# Designing a nanobody against a bacterial CaMKII association-domain protein

The target is a bacterial calcium/calmodulin-dependent protein kinase II (CaMKII) association-domain protein.

Target sequence: MKYDQEISALFDAWNEAIQSGDPDRVTALYAFNGILLPTVSNQVRHNHAEIRDYFVHFLAKKPKGTINESNIRVYNDIAINSGVYTFDFSPPDGEPFSVTGRFTYVYQWFGDHWLIIEHHSSMMPEK

Starting nanobody, numbered sequentially along the chain: DVQLQASGGGSVQAGGSLRLSCVASQNVSRFTILGWYRQVPGSQRERVALIYAELSLYAGSVEGRFTISRDNAKNSIYLQMNNLKPEDSAVYYCRAVRGEEYWGQGTQVTVSS

The predicted pose of the binder on its target:
Amino acid sequence: MKYDQEISALFDAWNEAIQSGDPDRVTALYAFNGILLPTVSNQVRHNHAEIRDYFVHFLAKKPKGTINESNIRVYNDIAINSGVYTFDFSPPDGEPFSVTGRFTYVYQWFGDHWLIIEHHSSMMPEK
Amino acid sequence: DVQLQASGGGSVQAGGSLRLSCVASQNVSRFTILGWYRQVPGSQRERVALIYAELSLYAGSVEGRFTISRDNAKNSIYLQMNNLKPEDSAVYYCRAVRGEEYWGQGTQVTVSS
Repeated sequence: MKYDQEISALFDAWNEAIQSGDPDRVTALYAFNGILLPTVSNQVRHNHAEIRDYFVHFLAKKPKGTINESNIRVYNDIAINSGVYTFDFSPPDGEPFSVTGRFTYVYQWFGDHWLIIEHHSSMMPEK
Repeated sequence: DVQLQASGGGSVQAGGSLRLSCVASQNVSRFTILGWYRQVPGSQRERVALIYAELSLYAGSVEGRFTISRDNAKNSIYLQMNNLKPEDSAVYYCRAVRGEEYWGQGTQVTVSS
């Protein structure tokens, strides 16, 4: 049984959650002790309250993600997805725009589902 | 191997309701992700609803009108579709994921004005 499709589908769930407009839905995909290092904030997010705060702002821009590159590795109860994604934003008060970033998601298996324990997103550094 | 059998499609006037069912050959509690997708001919299959962990997530176009659920005792996944619109017309496919993904054969939903 290949896990690549299952781990890839976790991004799909995350992507639907950010498109819902409800920051609680995307926050629920992170473990209680999950760490988020977001692209456009200097603050590392260490718990659900801090992660939710980031997504309140992020979701206001109406993001939709697309995977450009994905590299999945599975080690027992840990799965890692690293690559490049592009977000298309449709803010109600501005022009649409896109941002491409590099990402790492680390998932841990909790007996019947995966949760994000680490998520790092950074901008592409080269112009 | 996993087999999914979708049913419950049909023709209905706008504003009506339908309930789709998907029976799995294995206990649905074993799957990490359960979902419903739809496809109009000539277009890509689009996600309608999914169950992940204890969350139910929906495409924006169906939020508030559709409800996904499961019944572990009947090995079944459901999509309750209320207040149907002509743009909801499509072939609906159930999906289950655990390691690999599995798809039902589809059930046609047609909503007339």

All structures and shifts in binding described here are computed predictions rather than measurements.

1. Problem: Is this binder improved by E101S? Solution: It appears so, according to the prediction. In the binder's CDR3 loop, Glu101 rests against target Gln5 and makes a backbone hydrogen bond to it. Serine gives up the packing but still hydrogen-bonds to Gln5. A small, neutral side chain may suit this acidic stretch of helix better than another negative charge. This candidate becomes the template, the best design so far, on which new changes are made.

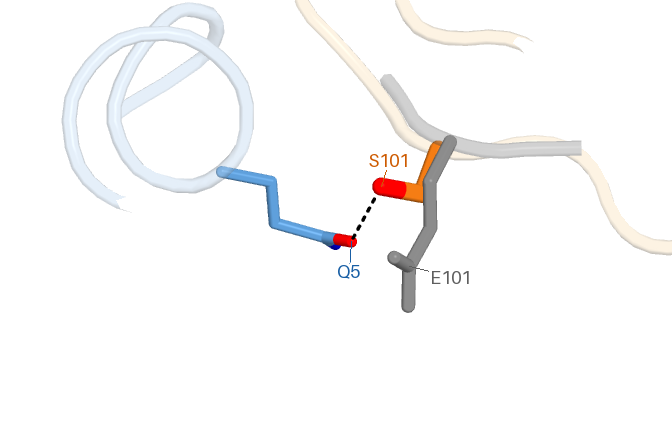
E101S beside target Gln5, with the old side chain in gray, the new one in orange and the target in blue. Dashes in these pictures mark polar contacts in a single prediction; only those that persist from model to model count as bonds in the text.

2. Problem: What happens to binding in the Y52T variant? Solution: It is predicted to fall sharply. Tyr52, in the binder's CDR2, lies against target Leu10, Ala13 and Leu29 and hydrogen-bonds to the backbone of target Trp114. Threonine keeps only the Ala13 contact. It also carries a hydroxyl, but seems too short to reach that backbone or cover the hydrophobic patch. The template keeps Tyr52.

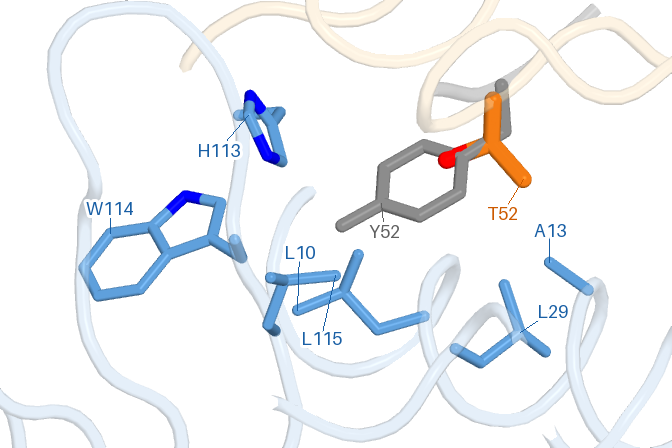
Y52T among target Leu10, Ala13, Leu29 and Trp114.

3. Problem: Is the L57F variant a weaker or stronger partner for the target? Solution: Weaker, the prediction suggests. Leu57 in CDR2 sits against target Ala13, Ala17 and Arg25. Phenylalanine keeps Ala17 and picks up Glu16, but leaves Ala13 and Arg25, while binder Leu55 loses touch with target Leu29. The ring may fit this alanine-lined surface less well and unsettle its neighbor. Leu57 stays.

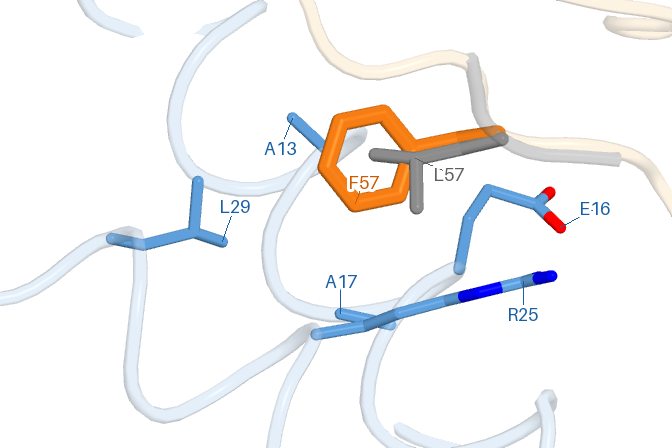
L57F with target Ala13, Glu16, Ala17, Arg25 and Leu29.

4. Problem: Does Y52Q/R95F improve binding to the target? Solution: No, predicted binding is much worse. In the template, binder Tyr52 covers the target's Leu10 and Leu29 and bonds to its Trp114 backbone, while Arg95 in CDR3 only grazes target Gln5, Ala9 and Asp12. The candidate cannot be placed reliably on the target, so there are no new contacts to read. Losing the tyrosine is a plausible cause, given Y52T, but R95F may contribute. Neither change is kept.

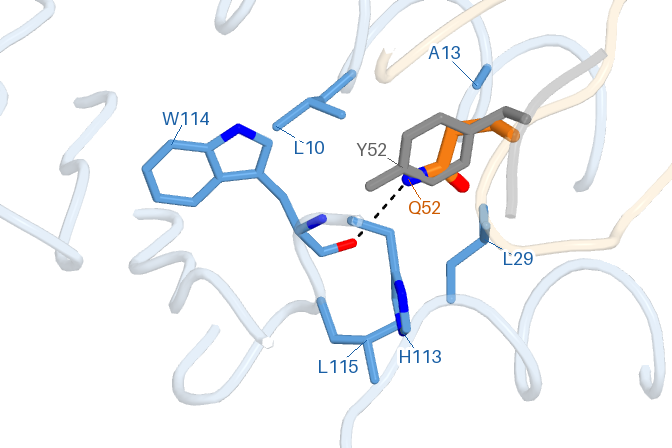
Y52Q with target Leu10, Ala13, Leu29 and Trp114.

5. Problem: Is the binder improved by R30D/G99R? Solution: It appears not; modelled binding worsens. Position 30 in CDR1 has no lasting contact with the target as either arginine or aspartate. In CDR3, Arg99 adds packing and a hydrogen bond with target Tyr3 and retains a backbone bond to target Glu6, but loses the backbone-to-backbone bond that Gly99 makes there. Binder Ser101 gains a backbone bond to target Gln5, and binder Thr32 slips off target Trp109. This candidate cannot separate the two changes, and both are dropped.

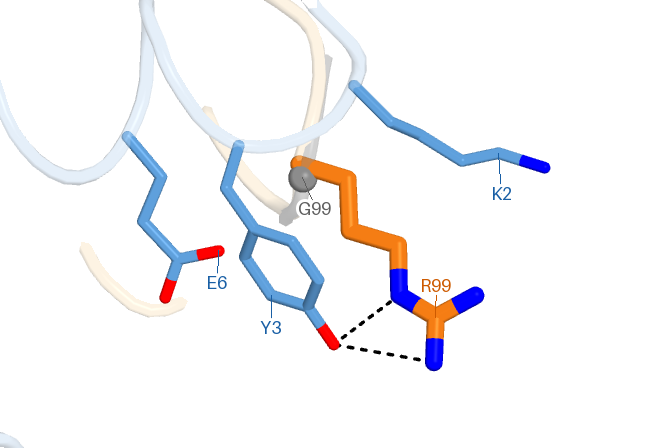
G99R near target Lys2, Tyr3 and Glu6.

6. Problem: What happens to binding with T32M/R95N? Solution: It is expected to go down. Thr32 in CDR1 hydrogen-bonds to target Glu6 and touches both Glu6 and Trp109. Methionine loses the bond but extends the packing to target Leu10 and Trp114. Binder Asn95 lacks even the glancing contacts of Arg95. Elsewhere, binder Arg47 gains a bond to the target's Asp12 backbone, and binder Ser101 swaps its bond to target Gln5 for a backbone bond and packing. These shifts do not clearly explain the decline. The template is unchanged.

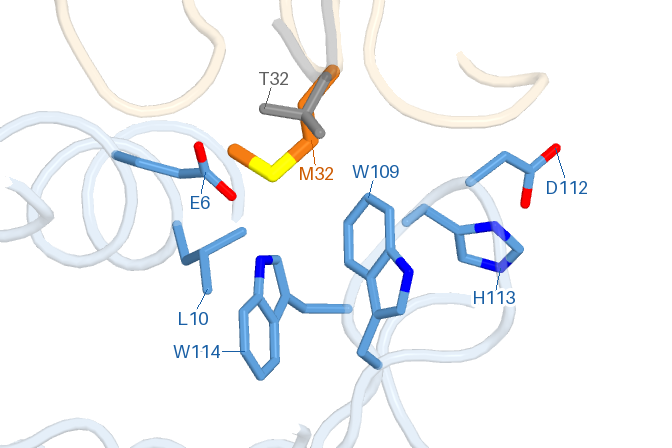
T32M with target Glu6, Leu10, Trp109 and Trp114.

7. Problem: Does V97I make a weaker or stronger partner? Solution: Stronger, by prediction. Both valine and isoleucine at this CDR3 position lean on target Glu6, so no new partner accounts for the gain. Isoleucine keeps valine's branched shape and adds one carbon, which may fill the space against the target helix more snugly. Ile97 joins Ser101 in the template.

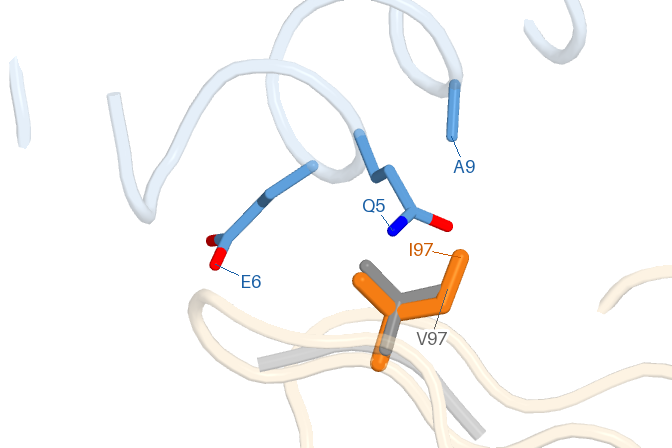
V97I beside target Gln5, Glu6 and Ala9.

8. Problem: Does L57I/G99Q improve binding? Solution: No, computed binding drops steeply. Binder Ile57 keeps target Ala13 and meets Glu16, but loses leucine's contacts with Ala17 and Arg25. Binder Gln99 preserves the backbone bond to target Glu6, settles against Lys2 and Tyr3, and hydrogen-bonds to Tyr3. Branching closer to the backbone may spoil the fit at 57, and replacing glycine may constrain CDR3. Either could matter, and neither change is carried forward.

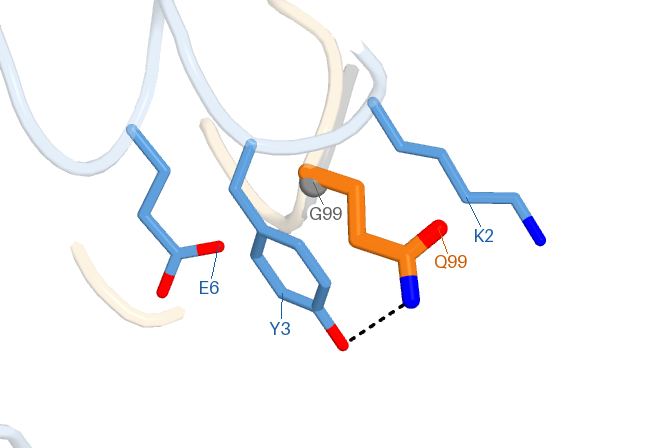
G99Q near target Lys2, Tyr3 and Glu6.

9. Problem: Is the binder improved by G99R alone? Solution: It appears not; predicted binding weakens. Binder Arg99 again touches and hydrogen-bonds to target Tyr3, and the backbone bond to target Glu6 survives. The contacts look richer, so they do not explain the loss. Glycine can adopt backbone angles that other residues find costly, and the loop may need that freedom more than it needs an extra contact. Gly99 stays.

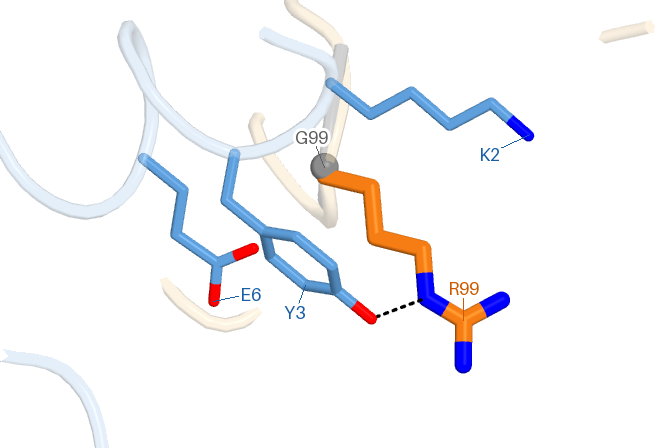
G99R with target Lys2, Tyr3 and Glu6.

10. Problem: What happens to binding in the Y52R/I97L variant? Solution: It is predicted to plunge. The template has Tyr52 against target Leu10, Leu29 and His113 and bonded to the Trp114 backbone, with binder Ile97 against target Glu6. No dependable arrangement emerges for the candidate. Arginine would bring a charge to a largely hydrophobic patch, which could explain the result, though the effect of Leu97 remains unknown. Both changes are discarded.

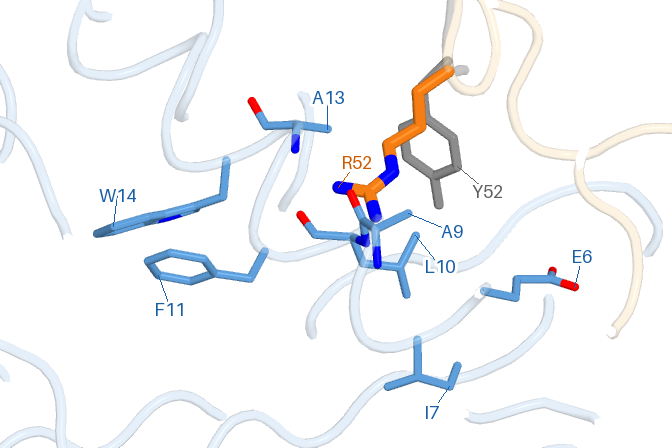
Y52R laid onto the earlier design's pose, with target residues including Ala9, Leu10, Ala13 and Trp14.

11. Problem: Is Y58N/A59T a weaker or stronger partner for the target? Solution: Apparently neither; predicted binding is about the same. Both CDR2 residues start out just brushing target Glu16. Asn58 remains marginal, while Thr59 makes a backbone hydrogen bond to it. Binder Leu50 and Leu57 gain contact with target Asp12 and Glu16, respectively. However, binder Tyr52 leaves target His113, and binder Glu63 loses its salt bridge to target Arg25. The gains and losses may cancel, and the template stays as it is.

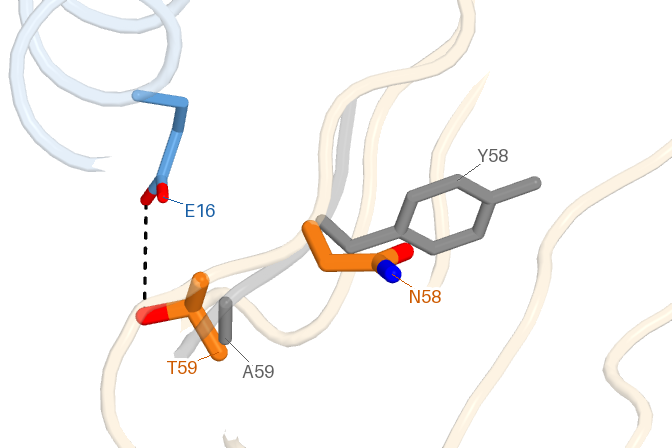
Y58N/A59T beside target Glu16.

12. Problem: Does Y52F improve binding to the target? Solution: No, it makes predicted binding far worse. Phenylalanine is tyrosine without the hydroxyl, so this is an unusually clean comparison. The binder's ring still meets target Leu10 and Leu29, but the hydrogen bond to the Trp114 backbone and the contact with His113 disappear. Together with Y52T, this suggests that the site needs both a ring and a hydroxyl held at its tip. Tyr52 is retained.

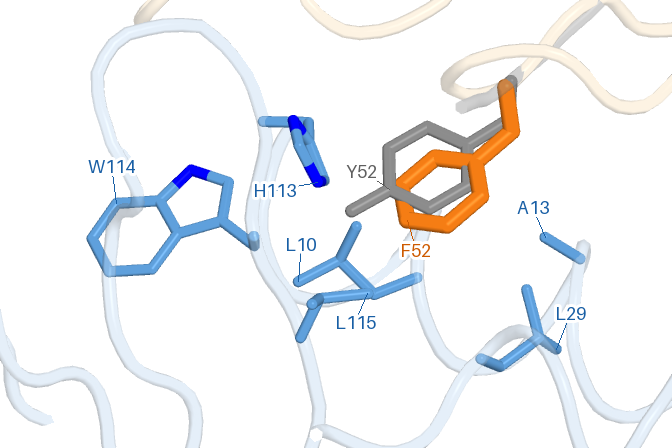
Y52F among target Leu10, Leu29, His113 and Trp114.

13. Problem: Is this binder improved by I33V/E54K? Solution: It appears so; computed binding rises. In CDR1, Ile33 presses on target Ala9, which the shorter valine only skims. Position 54 in CDR2 has no consistent target contact before or after. Binder Leu50 gains contact with target Asp12, while binder Arg98 loses its salt bridge to target Glu6. The contacts offer no clear explanation. Swapping a negative charge for a positive one may suit the acidic target at a distance, but neither change is tested alone. Both enter the template.

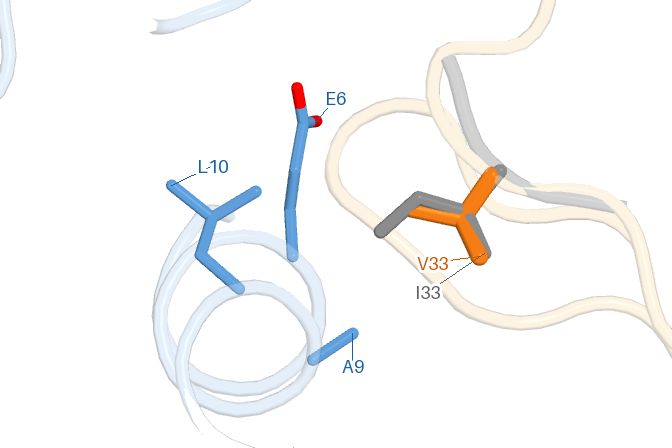
I33V beside target Glu6, Ala9 and Leu10.

14. Problem: What happens to binding when I97V is made in this template? Solution: It likely goes down, the prediction says. Binder Val97 still touches target Glu6, but the hydrogen bond that binder Arg95 now makes to target Gln5 is lost. This reversal agrees with candidate 7: isoleucine is favored over valine in two backgrounds, perhaps because its extra bulk helps seat CDR3 on the helix. Ile97 stays.

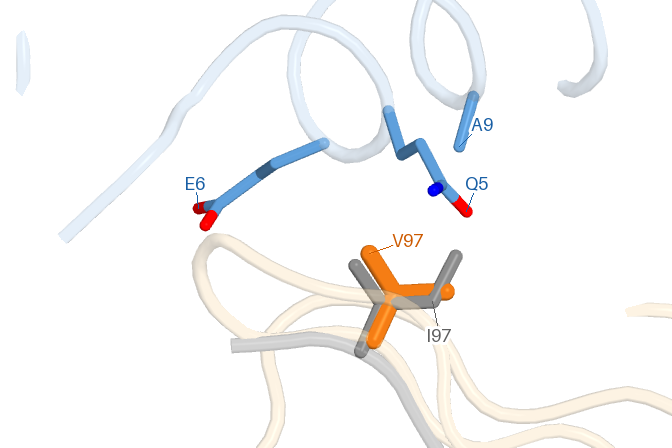
I97V with target Gln5, Glu6 and Ala9.

15. Problem: Is L57F/Y58F a weaker or stronger partner? Solution: Weaker, as modelled. Binder Phe57 keeps leucine's contacts with target Ala13 and Ala17 and adds Glu16 and Leu29. Binder position 58 hardly reaches target Glu16 with either ring. As in candidate 3, binder Leu55 loses target Leu29, which suggests that phenylalanine at 57 disturbs the neighboring packing, although Y58F could also play a part. Neither change is adopted.

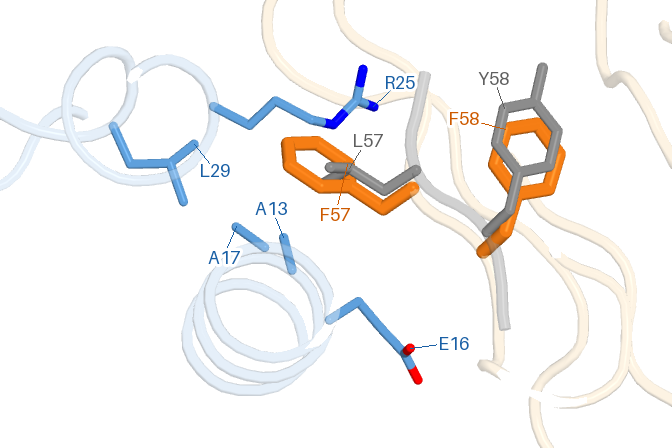
L57F/Y58F with target Ala13, Glu16, Ala17, Arg25 and Leu29.

16. Problem: Does T32V/Y58H improve binding to the target? Solution: Yes, it is predicted to. Valine is close to threonine in shape, with a methyl in place of the hydroxyl. Binder Val32 gives up the hydrogen bond to target Glu6, stays against that residue and also meets Trp109. Binder His58, like the tyrosine before it, only brushes target Glu16. A compact nonpolar group beside the tryptophan is a plausible benefit, but the credit belongs to the pair. The template takes both.

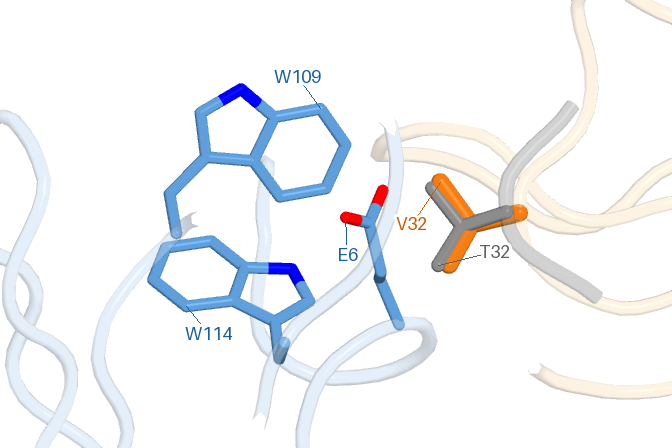
T32V beside target Glu6, Trp109 and Trp114.

17. Problem: Is the binder improved by L55Y/L57Y? Solution: It appears not; expected binding declines. In CDR2, Leu55 lies against target Leu29, whereas Tyr55 meets Ala28 instead. Binder Tyr57 holds on to target Glu16, Ala17 and Arg25 but loses Ala13. The larger, flatter side chains may be less able to settle onto this hydrophobic surface, though their separate effects are unknown. Both leucines remain.

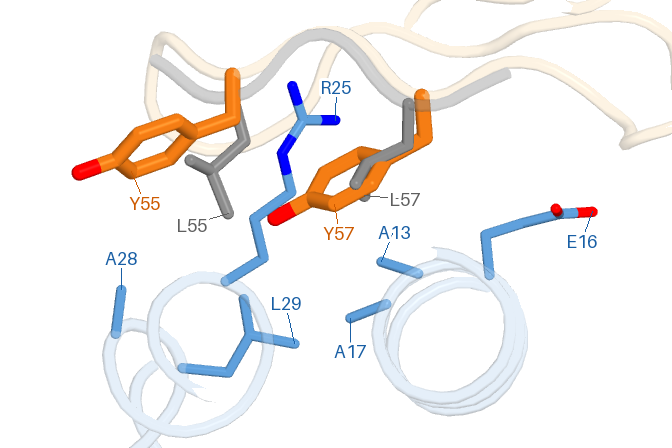
L55Y/L57Y with target Ala13, Glu16, Ala17, Arg25, Ala28 and Leu29.

18. Problem: What happens to binding in the A53E/L57W variant? Solution: A large drop is predicted. Glu53 in CDR2 keeps alanine's contact with target His113 but brings a negative charge close to target Asp112. Binder Trp57 touches only target Glu16, losing Ala13, Ala17 and Arg25. Binder Leu50 and Tyr52 also come away from target Asp12 and His113, respectively. Charge repulsion and an oversized ring could both contribute. The template is left alone.

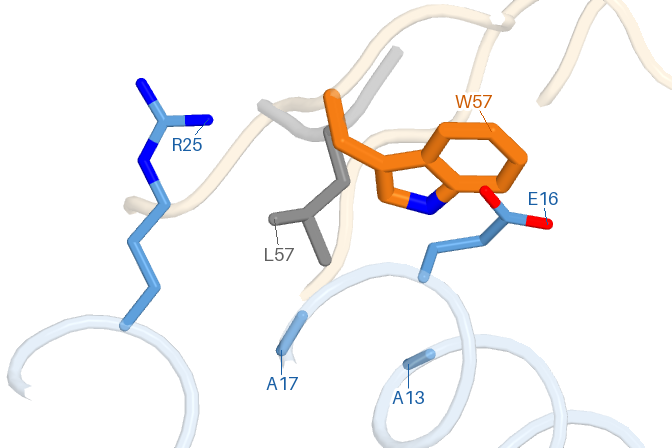
L57W with target Ala13, Glu16, Ala17 and Arg25.

19. Problem: Is Y52M/R95L a weaker or stronger partner for the target? Solution: Much weaker, the prediction indicates. In the template, binder Tyr52 nestles among target Leu10, Ala13, Leu29 and His113 and bonds to the Trp114 backbone, while binder Arg95 bonds to target Gln5. Methionine and leucine side chains cannot supply those hydrogen bonds. That may explain the loss, but the candidate's placement is too uncertain to show its contacts. Neither change is kept.

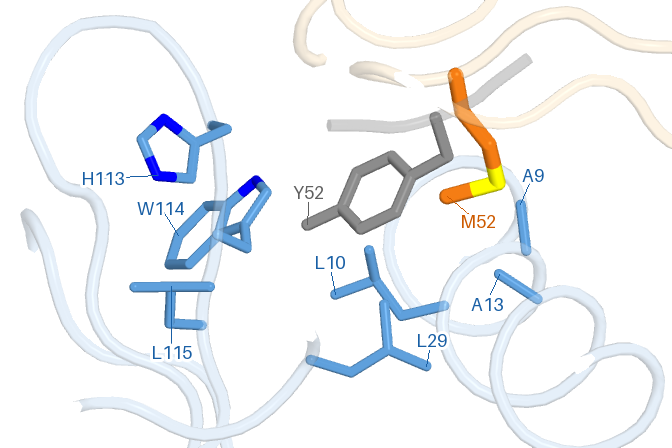
Y52M with target Leu10, Ala13, Leu29, His113 and Trp114.

The best design overall is candidate 16, which carries T32V/I33V/E54K/Y58H/V97I/E101S. It is predicted to bind far better than the starting nanobody, and its interface is modelled with confidence.

Final sequence: DVQLQASGGGSVQAGGSLRLSCVASQNVSRFVVLGWYRQVPGSQRERVALIYAKLSLHAGSVEGRFTISRDNAKNSIYLQMNNLKPEDSAVYYCRAIRGESYWGQGTQVTVSS

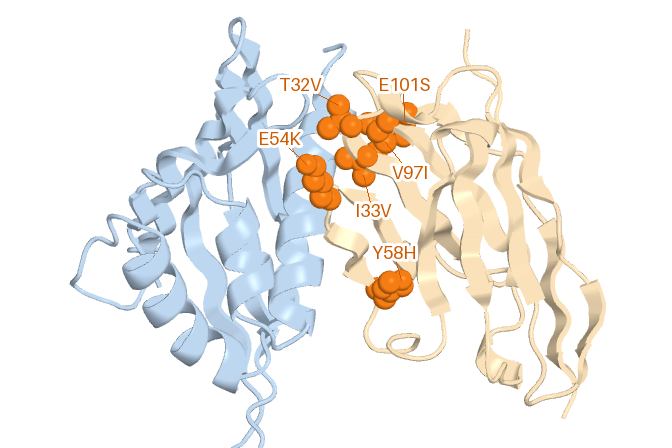
The final complex, with the target in pale blue, the binder in pale orange and side chains that differ from the start as orange spheres.

So what does this target want from a binder? Above all, the predictions favor tyrosine at binder position 52, with its ring against target Leu10, Ala13, Leu29 and His113 and a hydrogen bond to the Trp114 backbone. Around it, the favored design uses modest aliphatic side chains: Leu57 over target Ala13, Glu16, Ala17 and Arg25, Leu55 on target Leu29, and Ala53 beside target His113. Binder Leu50 and Arg47 also contribute contacts, the latter through salt bridges to target Asp12 and Glu16, although neither is varied here.

Near the start of the target helix, the predictions favor binder Ile97 against target Glu6, Gly99 with its backbone bond to the same residue, and a small polar Ser101 that joins binder Arg95 in bonding to target Gln5. In the final design, binder Val32 meets target Glu6 and Trp109, and binder Val33 meets target Ala9. These valines, like Lys54 and His58, are supported only as parts of paired changes.

The predictions argue against replacing binder Tyr52, even with phenylalanine, putting aromatic rings at 57, or exchanging Gly99 for a long side chain. More tentatively, they discourage a negative charge near target Asp112. Several candidates gain contacts yet lose predicted binding, so a close fit appears to serve this surface better than a longer reach.